# Mutating an Antibody Fv Against a DUF2642 Protein

One phenylalanine stands out in this binding site, a large, oily ring on a target loop. It belongs to a DUF2642 domain-containing protein from Bacillaceae, and the sequence here may be one domain of that protein.

Target: MSTNNGGVLDILRKLAPGAPVAEIYLRGKKVPLVNYVTMTGDLVFFNGPNCEVCVFEVADINGVCFLPVEAD

Starting Fv: VH: EVKLVESGGGLVKPGGSLKLSCAASGFTFSSYRMSWVRQTPEKRLEWVATITALFNLSYSLDSVKGRFTFFRDNARNTLYLQMSSLRSEDTAMYFCSRENRYTGLDYWGQGTLVTVSS VL: DVLMTQTPLSLPVGLGDQASISCRSSQSLEDMFGTNYLEWYLQKPGQSPKLLIYKASNRFSGVPDRFSGSGSGTDFTLKISRVEAEDLGVYYCFQSLFMPPTFGGGTKLEIK

Co-folded model of the target and the binder:
């Protein structure tokens, strides 16, 4: 399994609140999400599929995948 | 109709290089994650990489990191795989596929054969 | 890496028979929301794989209702209620919960 790098952190820093996020990989395991909320310190906040707010350590995120704006 | 066509396969010696292409049509290419999957001579399927729709991020097997480079050209509706330092264990039929987030690898190309042999 | 074990490796059947293929994973494929990230693919002779079942039990568009998927966690089954000639080929299970995503070794469905 590939290790986390600074590229994921750099991408997360560029997201606007509400940006669609399909999932992250948390220590190699998929965590489905809906959208980005905010990032403060070492923590990042997302909305999850069940209308919950999910909070993760940024250092534990190994990948991020996005929803397309429009899908076929 | 959704269509994916791979090309660029061939016979190379160990240590050699090849560039594979996957031409896409019939859907909004820039909106979909795309994947490379290979099938060995023993018919084993192995996921190789996924290339995201946004930010050109790629995730791949550790065994190909540093040897394979993945990229896409959304203007040309084409997915690429640049292979280098090829080994005999890289011998396989290479498929590209479209990934639907909700379902899976919903459309596959016909594959392009890469043979690494001395 | 998550190991995906399929049984049997080869399944001879008569046309019209019921067929059952097992897939077991080395880790649970169920996420915190109850979704099982298990897919089934069929590769017919000379063709590329095609998606049959996603999320353990949902048929992909155009897949006949004689195909059904079931199971959860680490133990999954694909059933074909009445095998037709067009169903022959190699069936693969696939997990997409853990990176890297991994395939099972395949089950060849063939005529007795």
């Amino acid at each position: 399994m590939s290790t986390n790098n600074g590229g994921v952190l750099d991408i997360l820093r560029k997201l606007a609140p509400g940006a669609p996020v399909a999932e992250i990989y948390l220590r190699g395991k998929k965590v489905p999400l809906v959208n980005y909320v905010t990032m403060t310190g070492d923590l990042v906040f997302f909305n999850g599929p069940n209308c919950e707010v999910c909070v993760f350590e940024v250092a534990d995120i190994n990948g991020v995948c996005f929803l397309p704006v429009e899908a076929d | 109709e959704v269509k994916l066509v791979e090309s660029g396969g061939g016979l190379v010696k160990p240590g050699g290089s090849l560039k594979l292409s996957c031409a896409a049509s019939g859907f909004t290419f820039s909106s979909y994650r795309m994947s490379w999957v290979r099938q060995t001579p023993e018919k084993r399927l192995e996921w190789v990489a996924t290339i995201t729709a946004l930010f050109n991020l790629s995730y791949s097997l550790d065994s190909v990191k540093g040897r394979f480079t993945f990229f896409r050209d959304n203007a040309r509706n084409t997915l690429y795989l640049q292979m280098s330092s090829l080994r005999s264990e890289d011998t396989a039929m290479y498929f590209c596929s479209r990934e639907n987030r909700y379902t899976g690898l919903d459309y596959w190309g016909q594959g392009t054969l890469v043979t690494v042999s001395s | 890496d998550v190991l995906m074990t399929q049984t049997p490796l080869s399944l001879p059947v008569g046309l019209g028979d019921q067929a059952s293929i097992s897939c077991r994973s080395s880790q649970s494929l169920e996420d915190m929301f109850g979704t099982n990230y298990l897919e089934w693919y069929l590769q017919k002779p000379g063709q590329s794989p095609k998606l049959l079942i996603y999320k353990a039990s949902n048929r992909f568009s155009g897949v006949p209702d004689r195909f059904s998927g079931s199971g959860s966690g680490t133990d999954f089954t694909l059933k074909i209620s009445r095998v037709e000639a067009e169903d022959l080929g190699v069936y693969y299970c696939f997990q997409s919960l853990f990176m890297p995503p991994t395939f099972g070794g395949g089950t060849k469905l063939e005529i007795k």

None of these antibodies has been made or assayed, so every structure and outcome is a prediction. Numbering runs sequentially along each chain. Binder residues are labelled VH or VL, and all others are the target's.

## Mutant 1

Where VH Arg33→Lys, VH Phe55→Gly and VL Leu97→Val are made, predicted affinity slips. Originally, VH Arg33 forms a salt bridge with Glu23, VH Phe55 rests against Ile11 and Phe66, and VL Leu97 lies along Lys29. Glycine gives up a large hydrophobic surface, a plausible cost, but the mutant cannot be placed reliably enough to tell.

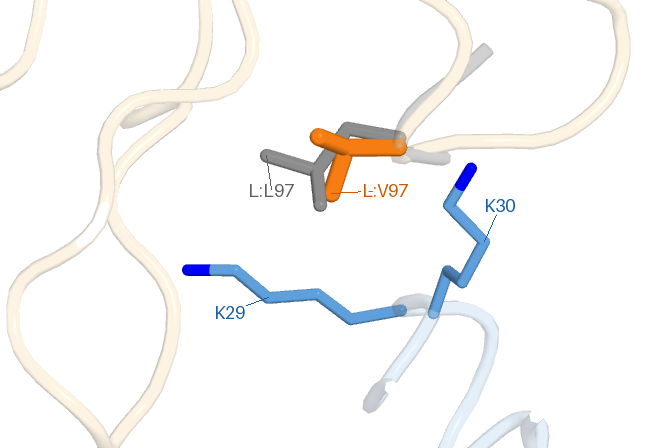
VL Leu97→Val beside target Lys29 and Lys30, with the old side chain gray, the new one orange and target residues blue. Here and below, any dashes link polar atoms that lie close in one sampled model; the discussion ignores those that don't recur across predictions.

## Mutant 2

Introduced together, VH Arg33→Leu and VH Leu54→Ile are a predicted setback for binding. Leucine cannot pair with Glu23, and isoleucine reshapes a side chain that touches Phe66. The modelled complex is too uncertain to show which matters.

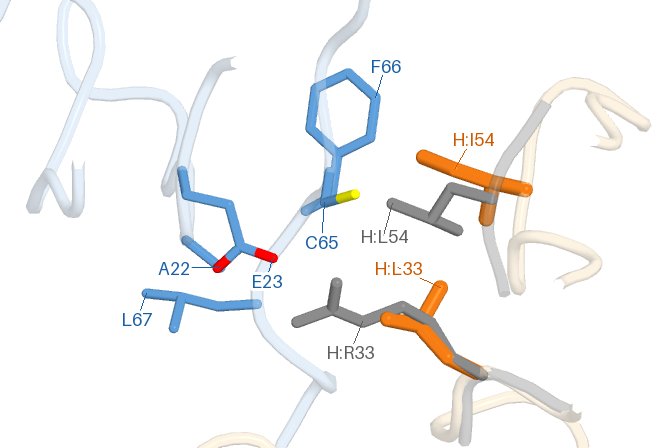
VH Arg33→Leu and VH Leu54→Ile near target Glu23, Cys65 and Phe66.

## Mutant 3

With VH Arg101→Phe, VL Ser96→Asp and VL Phe98→Glu, binding drops, per model. The original residues contact Ala22 and Leu67, Lys30, and Lys29, respectively. Acids might seem good partners for those lysines, but no dependable binding arrangement emerges to explain the result.

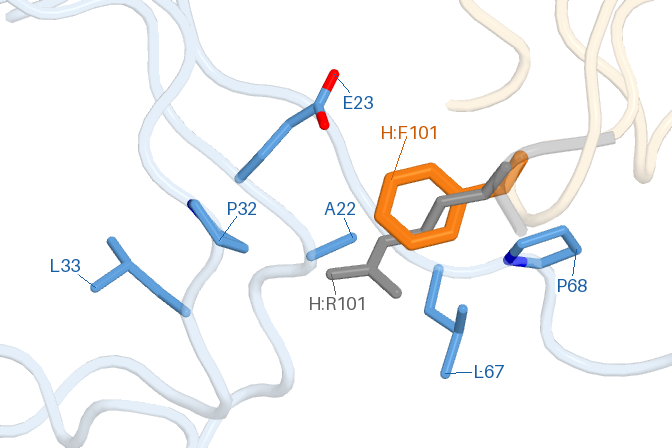
VH Arg101→Phe near target Ala22, Leu67 and Pro68.

## Mutant 4

The short version for VL Phe33→Tyr: likely better binding. This CDR-L1 ring keeps its contacts with Pro32, Pro49 and Asn50 and now reaches Glu52 with a hydrogen bond. The added hydroxyl probably earns the gain by finding a polar partner without disturbing the packing. This becomes the best design so far.

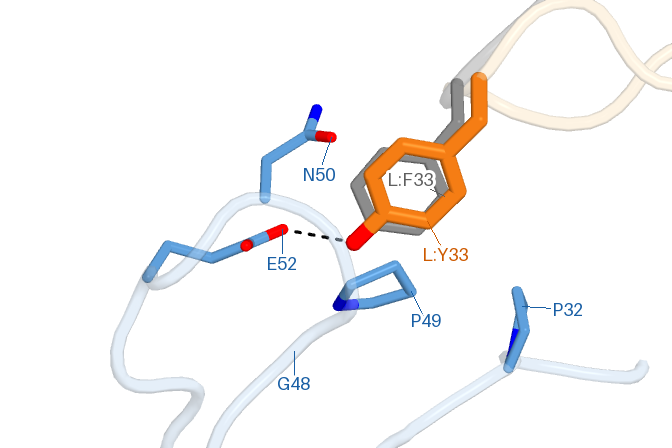
VL Phe33→Tyr among target Pro32, Pro49, Asn50 and Glu52.

## Mutant 5

One would expect the variant with VH Arg101→His, VL Tyr33→Trp and VL Tyr37→Trp to bind more tightly than the best design so far. VL Trp33 gives up Asn50 and Glu52, but adds Gly48, Cys54 and a hydrogen bond to the Pro32 backbone. VL Trp37 extends from Lys30 to Pro32, which VL Asp31 now touches too. VH His101 still meets Ala22 and Leu67.

Proline sits well against aromatic faces, so enclosing Pro32 may be what helps, although no mutation is isolated. All three carry forward.

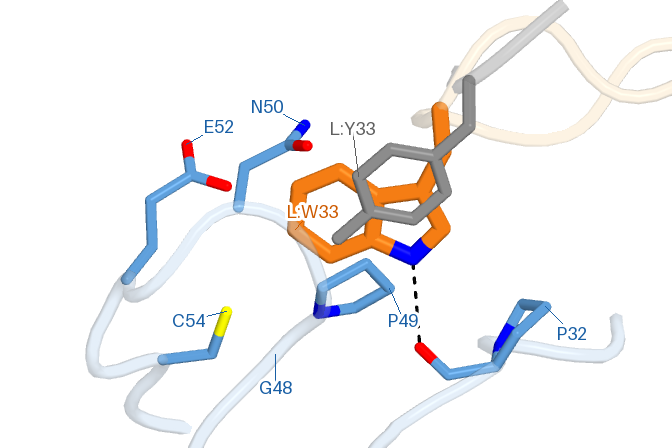
VL Tyr33→Trp among target Pro32, Gly48, Pro49 and Cys54.

## Mutant 6

Where VH Asn56→Gln, VH His101→Phe and VL Trp33→Asn are made, computed affinity falls sharply. VH position 56 has no lasting contact either way, and VH Phe101 adds Pro68. VL Asn33, however, trades all of tryptophan's contacts for a hydrogen bond to Asn50, and VL Asp31 leaves Pro32. Uncovering the proline patch is the likeliest cause.

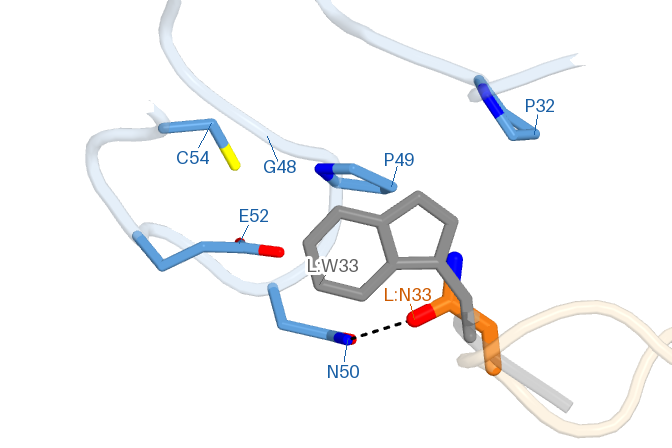
VL Trp33→Asn near target Pro32, Pro49 and Asn50.

## Mutant 7

Introduced into this binder, VH Arg33→Phe, VH Leu54→Phe and VH Asn56→Gly are a major predicted setback. The new rings keep the contacts with Cys65 and Phe66, but the Glu23 salt bridge disappears and VH Phe55 loses Leu15. VH His101 picks up a hydrogen bond to Glu23. Lost charge pairing, crowding or a loop loosened by glycine could each contribute.

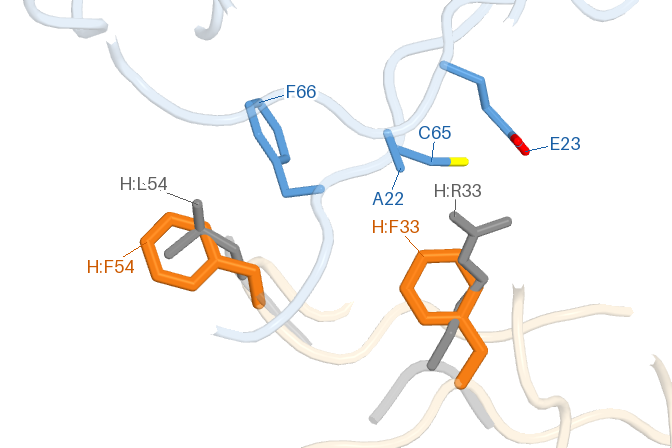
VH Arg33→Phe and VH Leu54→Phe near target Glu23, Cys65 and Phe66.

## Mutant 8

With VH Tyr32→Ile and VH Tyr59→Lys, modelled binding drops. VH Tyr32 only grazes Asp72, whereas VH Tyr59 lies against Gly63 and hydrogen-bonds to the Val64 backbone. Lysine replaces both contacts with a bond to the Asn62 backbone, and VH Phe55 again loses Leu15. A flat ring probably suits the exposed strand at glycine better than a flexible chain.

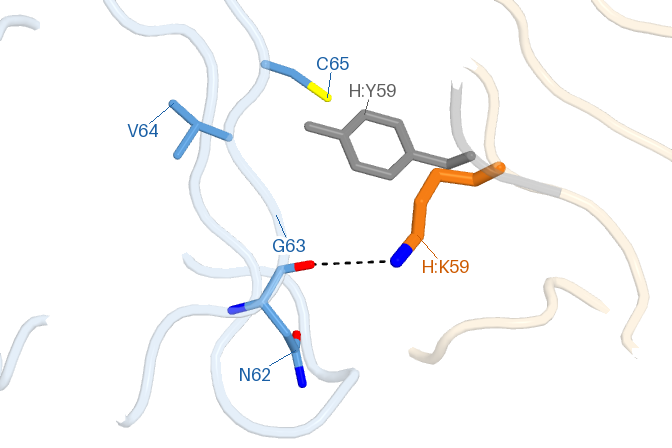
VH Tyr59→Lys beside target Asn62, Gly63 and Val64.

## Mutant 9

The short version for VH Ser58→Ala, VL Trp33→Phe and VL Trp37→Tyr: likely worse binding. VH position 58 makes no persistent contact before or after. The VL mutations restore the starting residues, giving up Gly48, Cys54, the backbone hydrogen bond and two neighbors of Pro32. This supports a role for the tryptophans without separating them.

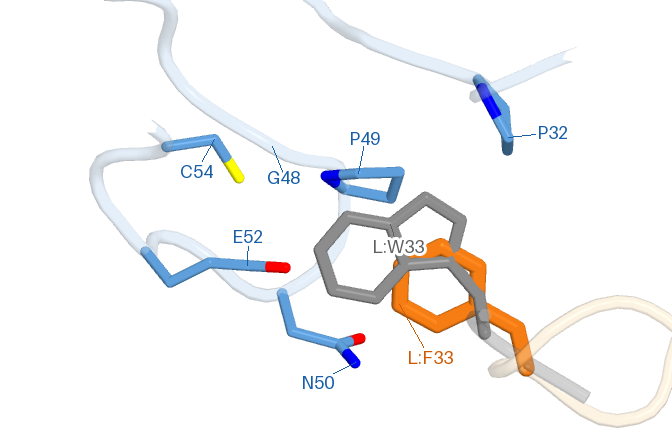
VL Trp33→Phe among target Pro32, Pro49, Asn50 and Cys54.

## Mutant 10

One would expect the VH Leu57→Asp variant to bind more weakly. Leucine in CDR-H2 touches Ile11 on a target helix, while aspartate turns to Thr3 and Asn5. VH Ser58 gains hydrogen bonds to Asn4, but these apparently cannot repay replacing a hydrophobic contact with a charge.

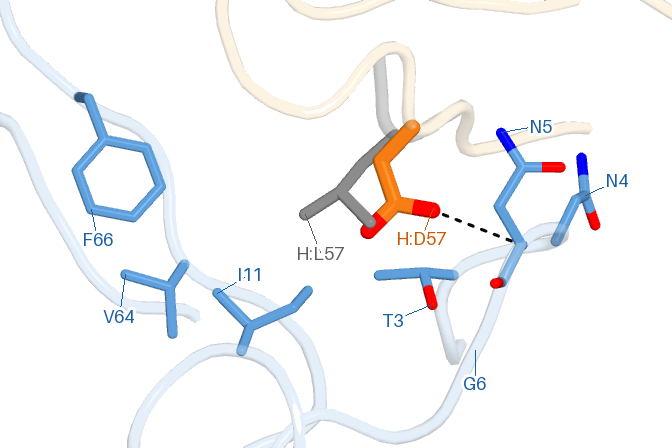
VH Leu57→Asp near target Thr3, Asn5 and Ile11.

## Mutant 11

Where VH Ala53→Val and VL Phe98→Asp are made, predicted affinity climbs. Valine reaches Phe66, which alanine does not. Further along CDR-H2, VH Asn56, VH Leu57 and VH Ser58 gain contacts with Asn4, Asn5 and Thr3, respectively.

VL Asp98 gives up the ring's packing against Lys29 and only brushes it, while VL Leu97 loses its packing against Lys30. The contacts therefore point toward valine, though aspartate's charge may suit the nearby lysines. Both mutations are kept.

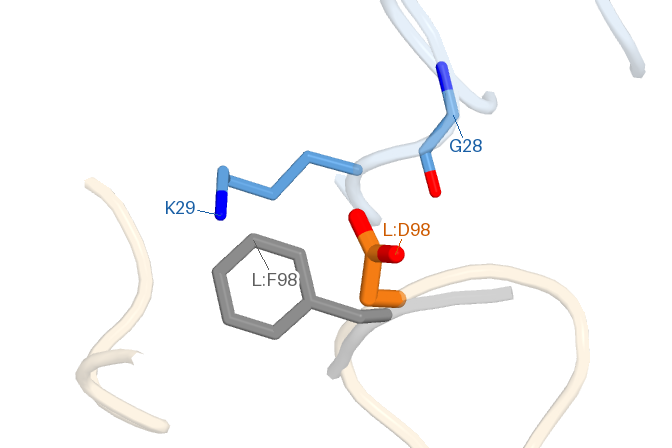
VL Phe98→Asp beside target Gly28 and Lys29.

## Mutant 12

Introduced together, VH Leu54→Tyr and VL Leu97→Ser are predicted to be roughly neutral. Tyrosine stays on Phe66 and adds a hydrogen bond to the Val69 backbone. Serine keeps the backbone pairing with Lys30 and bonds to Lys29, as do VL Ser28 and VL Glu30. Such bonds may merely replace bonds to water. Neither mutation is kept.

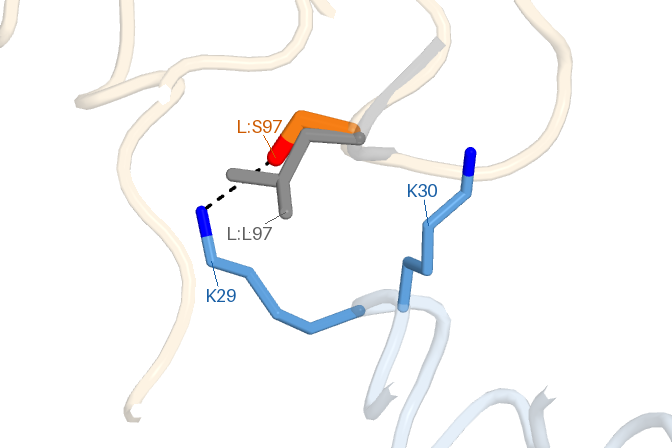
VL Leu97→Ser beside target Lys29 and Lys30.

## Mutant 13

With VH Asn56→Val, binding drops, per model. This position's backbone hydrogen bond to Asn4 vanishes, along with those from VH Ser58 to Thr3 and Asn4. Asparagine adopts turn conformations that valine resists, so it may help shape CDR-H2 to receive the target's N-terminus.

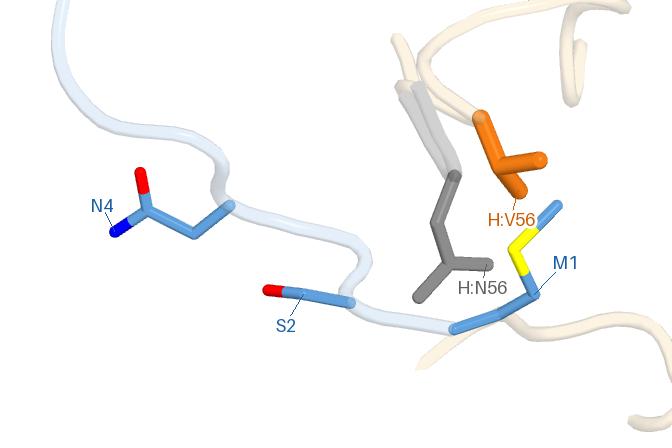
VH Asn56→Val near target Met1, Ser2 and Asn4.

## Mutant 14

The short version for VH Ser31→Asn and VH Thr52→Asp: likely little change. Both original residues only skim the target. Asparagine now meets Pro68 and bonds to the Glu70 backbone, while aspartate meets Cys65 and bonds to the Phe66 backbone. The cost of shedding water may cancel these gains, and neither mutation carries forward.

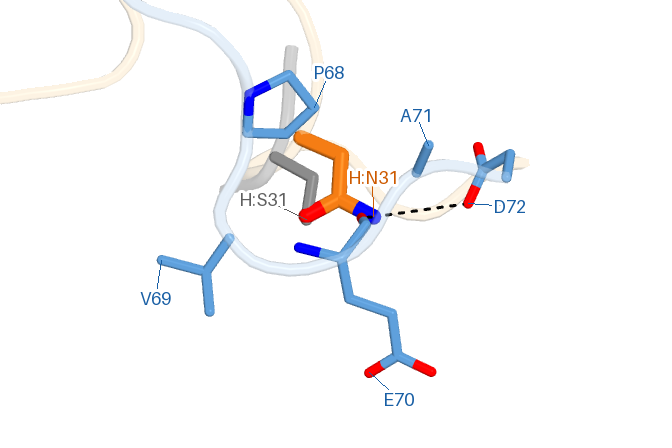
VH Ser31→Asn near target Pro68 and Glu70.

## Mutant 15

One would expect the variant with VH Arg33→Ala and VL Leu97→Ser to bind about as tightly as the best design so far. Alanine loses Glu23 and Cys65, and VH Glu99 ends up near the like-charged Glu23. Serine again brings hydrogen bonds to Lys29. Either these compensate or the salt bridge is worth less than it looks. The mutant is not adopted.

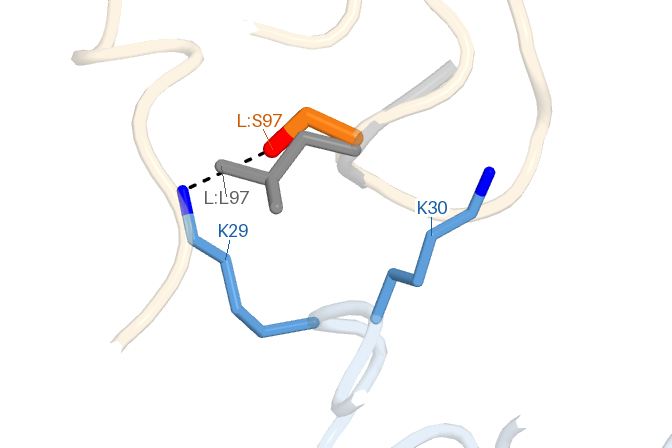
VL Leu97→Ser with target Lys29 and Lys30.

## Mutant 16

Where VH Arg33→Gly, VH Asn56→Thr and VH His101→Gly are made, predicted affinity plunges. All three positions let go, releasing Glu23 and Cys65, Asn4, and Ala22, Leu67 and Pro68, respectively. VH Leu57 and VH Ser58 also lose N-terminal contacts. Since VH Arg33 could be removed in mutant 15, the other mutations or the accumulated losses probably explain the fall.

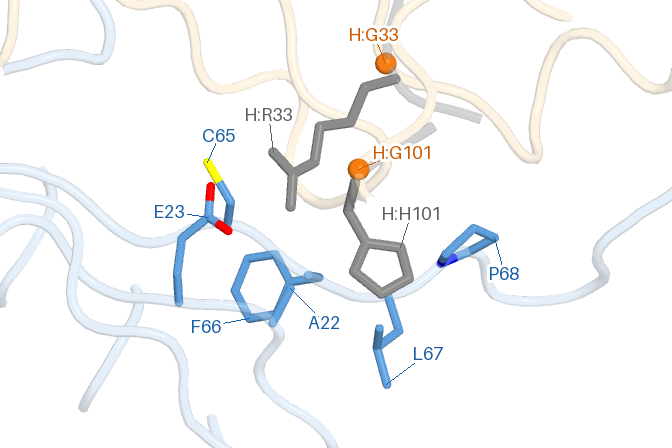
VH His101→Gly and VH Arg33→Gly near target Ala22, Glu23, Cys65 and Leu67.

## The resulting design

The best design overall is mutant 11, carrying VH Ala53→Val, VH Arg101→His, VL Phe33→Trp, VL Tyr37→Trp and VL Phe98→Asp. It is predicted to bind far better than the starting Fv, with moderate confidence in the modelled interface.

Final Fv: VH: EVKLVESGGGLVKPGGSLKLSCAASGFTFSSYRMSWVRQTPEKRLEWVATITVLFNLSYSLDSVKGRFTFFRDNARNTLYLQMSSLRSEDTAMYFCSRENHYTGLDYWGQGTLVTVSS VL: DVLMTQTPLSLPVGLGDQASISCRSSQSLEDMWGTNWLEWYLQKPGQSPKLLIYKASNRFSGVPDRFSGSGSGTDFTLKISRVEAEDLGVYYCFQSLDMPPTFGGGTKLEIK

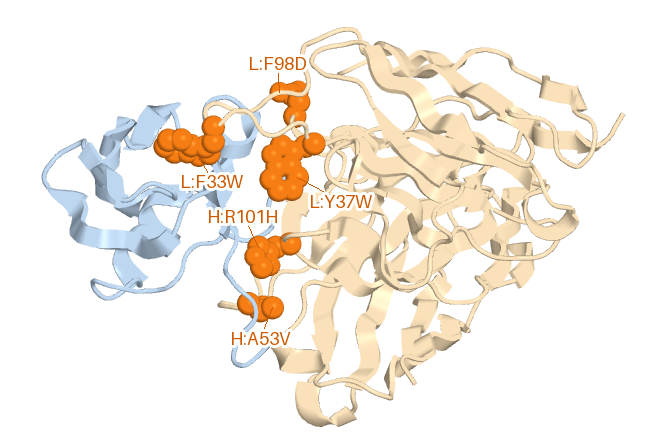
The whole final complex, with the target pale blue, the binder pale orange and side chains that differ from the start as orange spheres.

## What this target wants

The predictions favor covering two hydrophobic patches. Around Pro32 and Pro49, they prefer large aromatics, with tryptophans at VL 33 and VL 37 in the best combination. Around Phe66 and Ile11, they favor nonpolar side chains: VH Val53, VH Leu54, VH Phe55 and VH Leu57.

They also favor keeping VH Asn56 beside the N-terminus, VH Tyr59 against Gly63 and Val64, and VH His101 against Ala22 and Leu67. VL Leu97 and VL Met99 pair with the target through their backbones, and serine appears tolerated at VL 97. VH Arg33 complements Glu23 but may be dispensable.

The predictions argue against a small polar residue at VL 33, an acid at VH 57, valine at VH 56 and stripping several contacting side chains at once. Extra hydrogen bonds often bring no predicted gain, especially when they come at the expense of hydrophobic packing.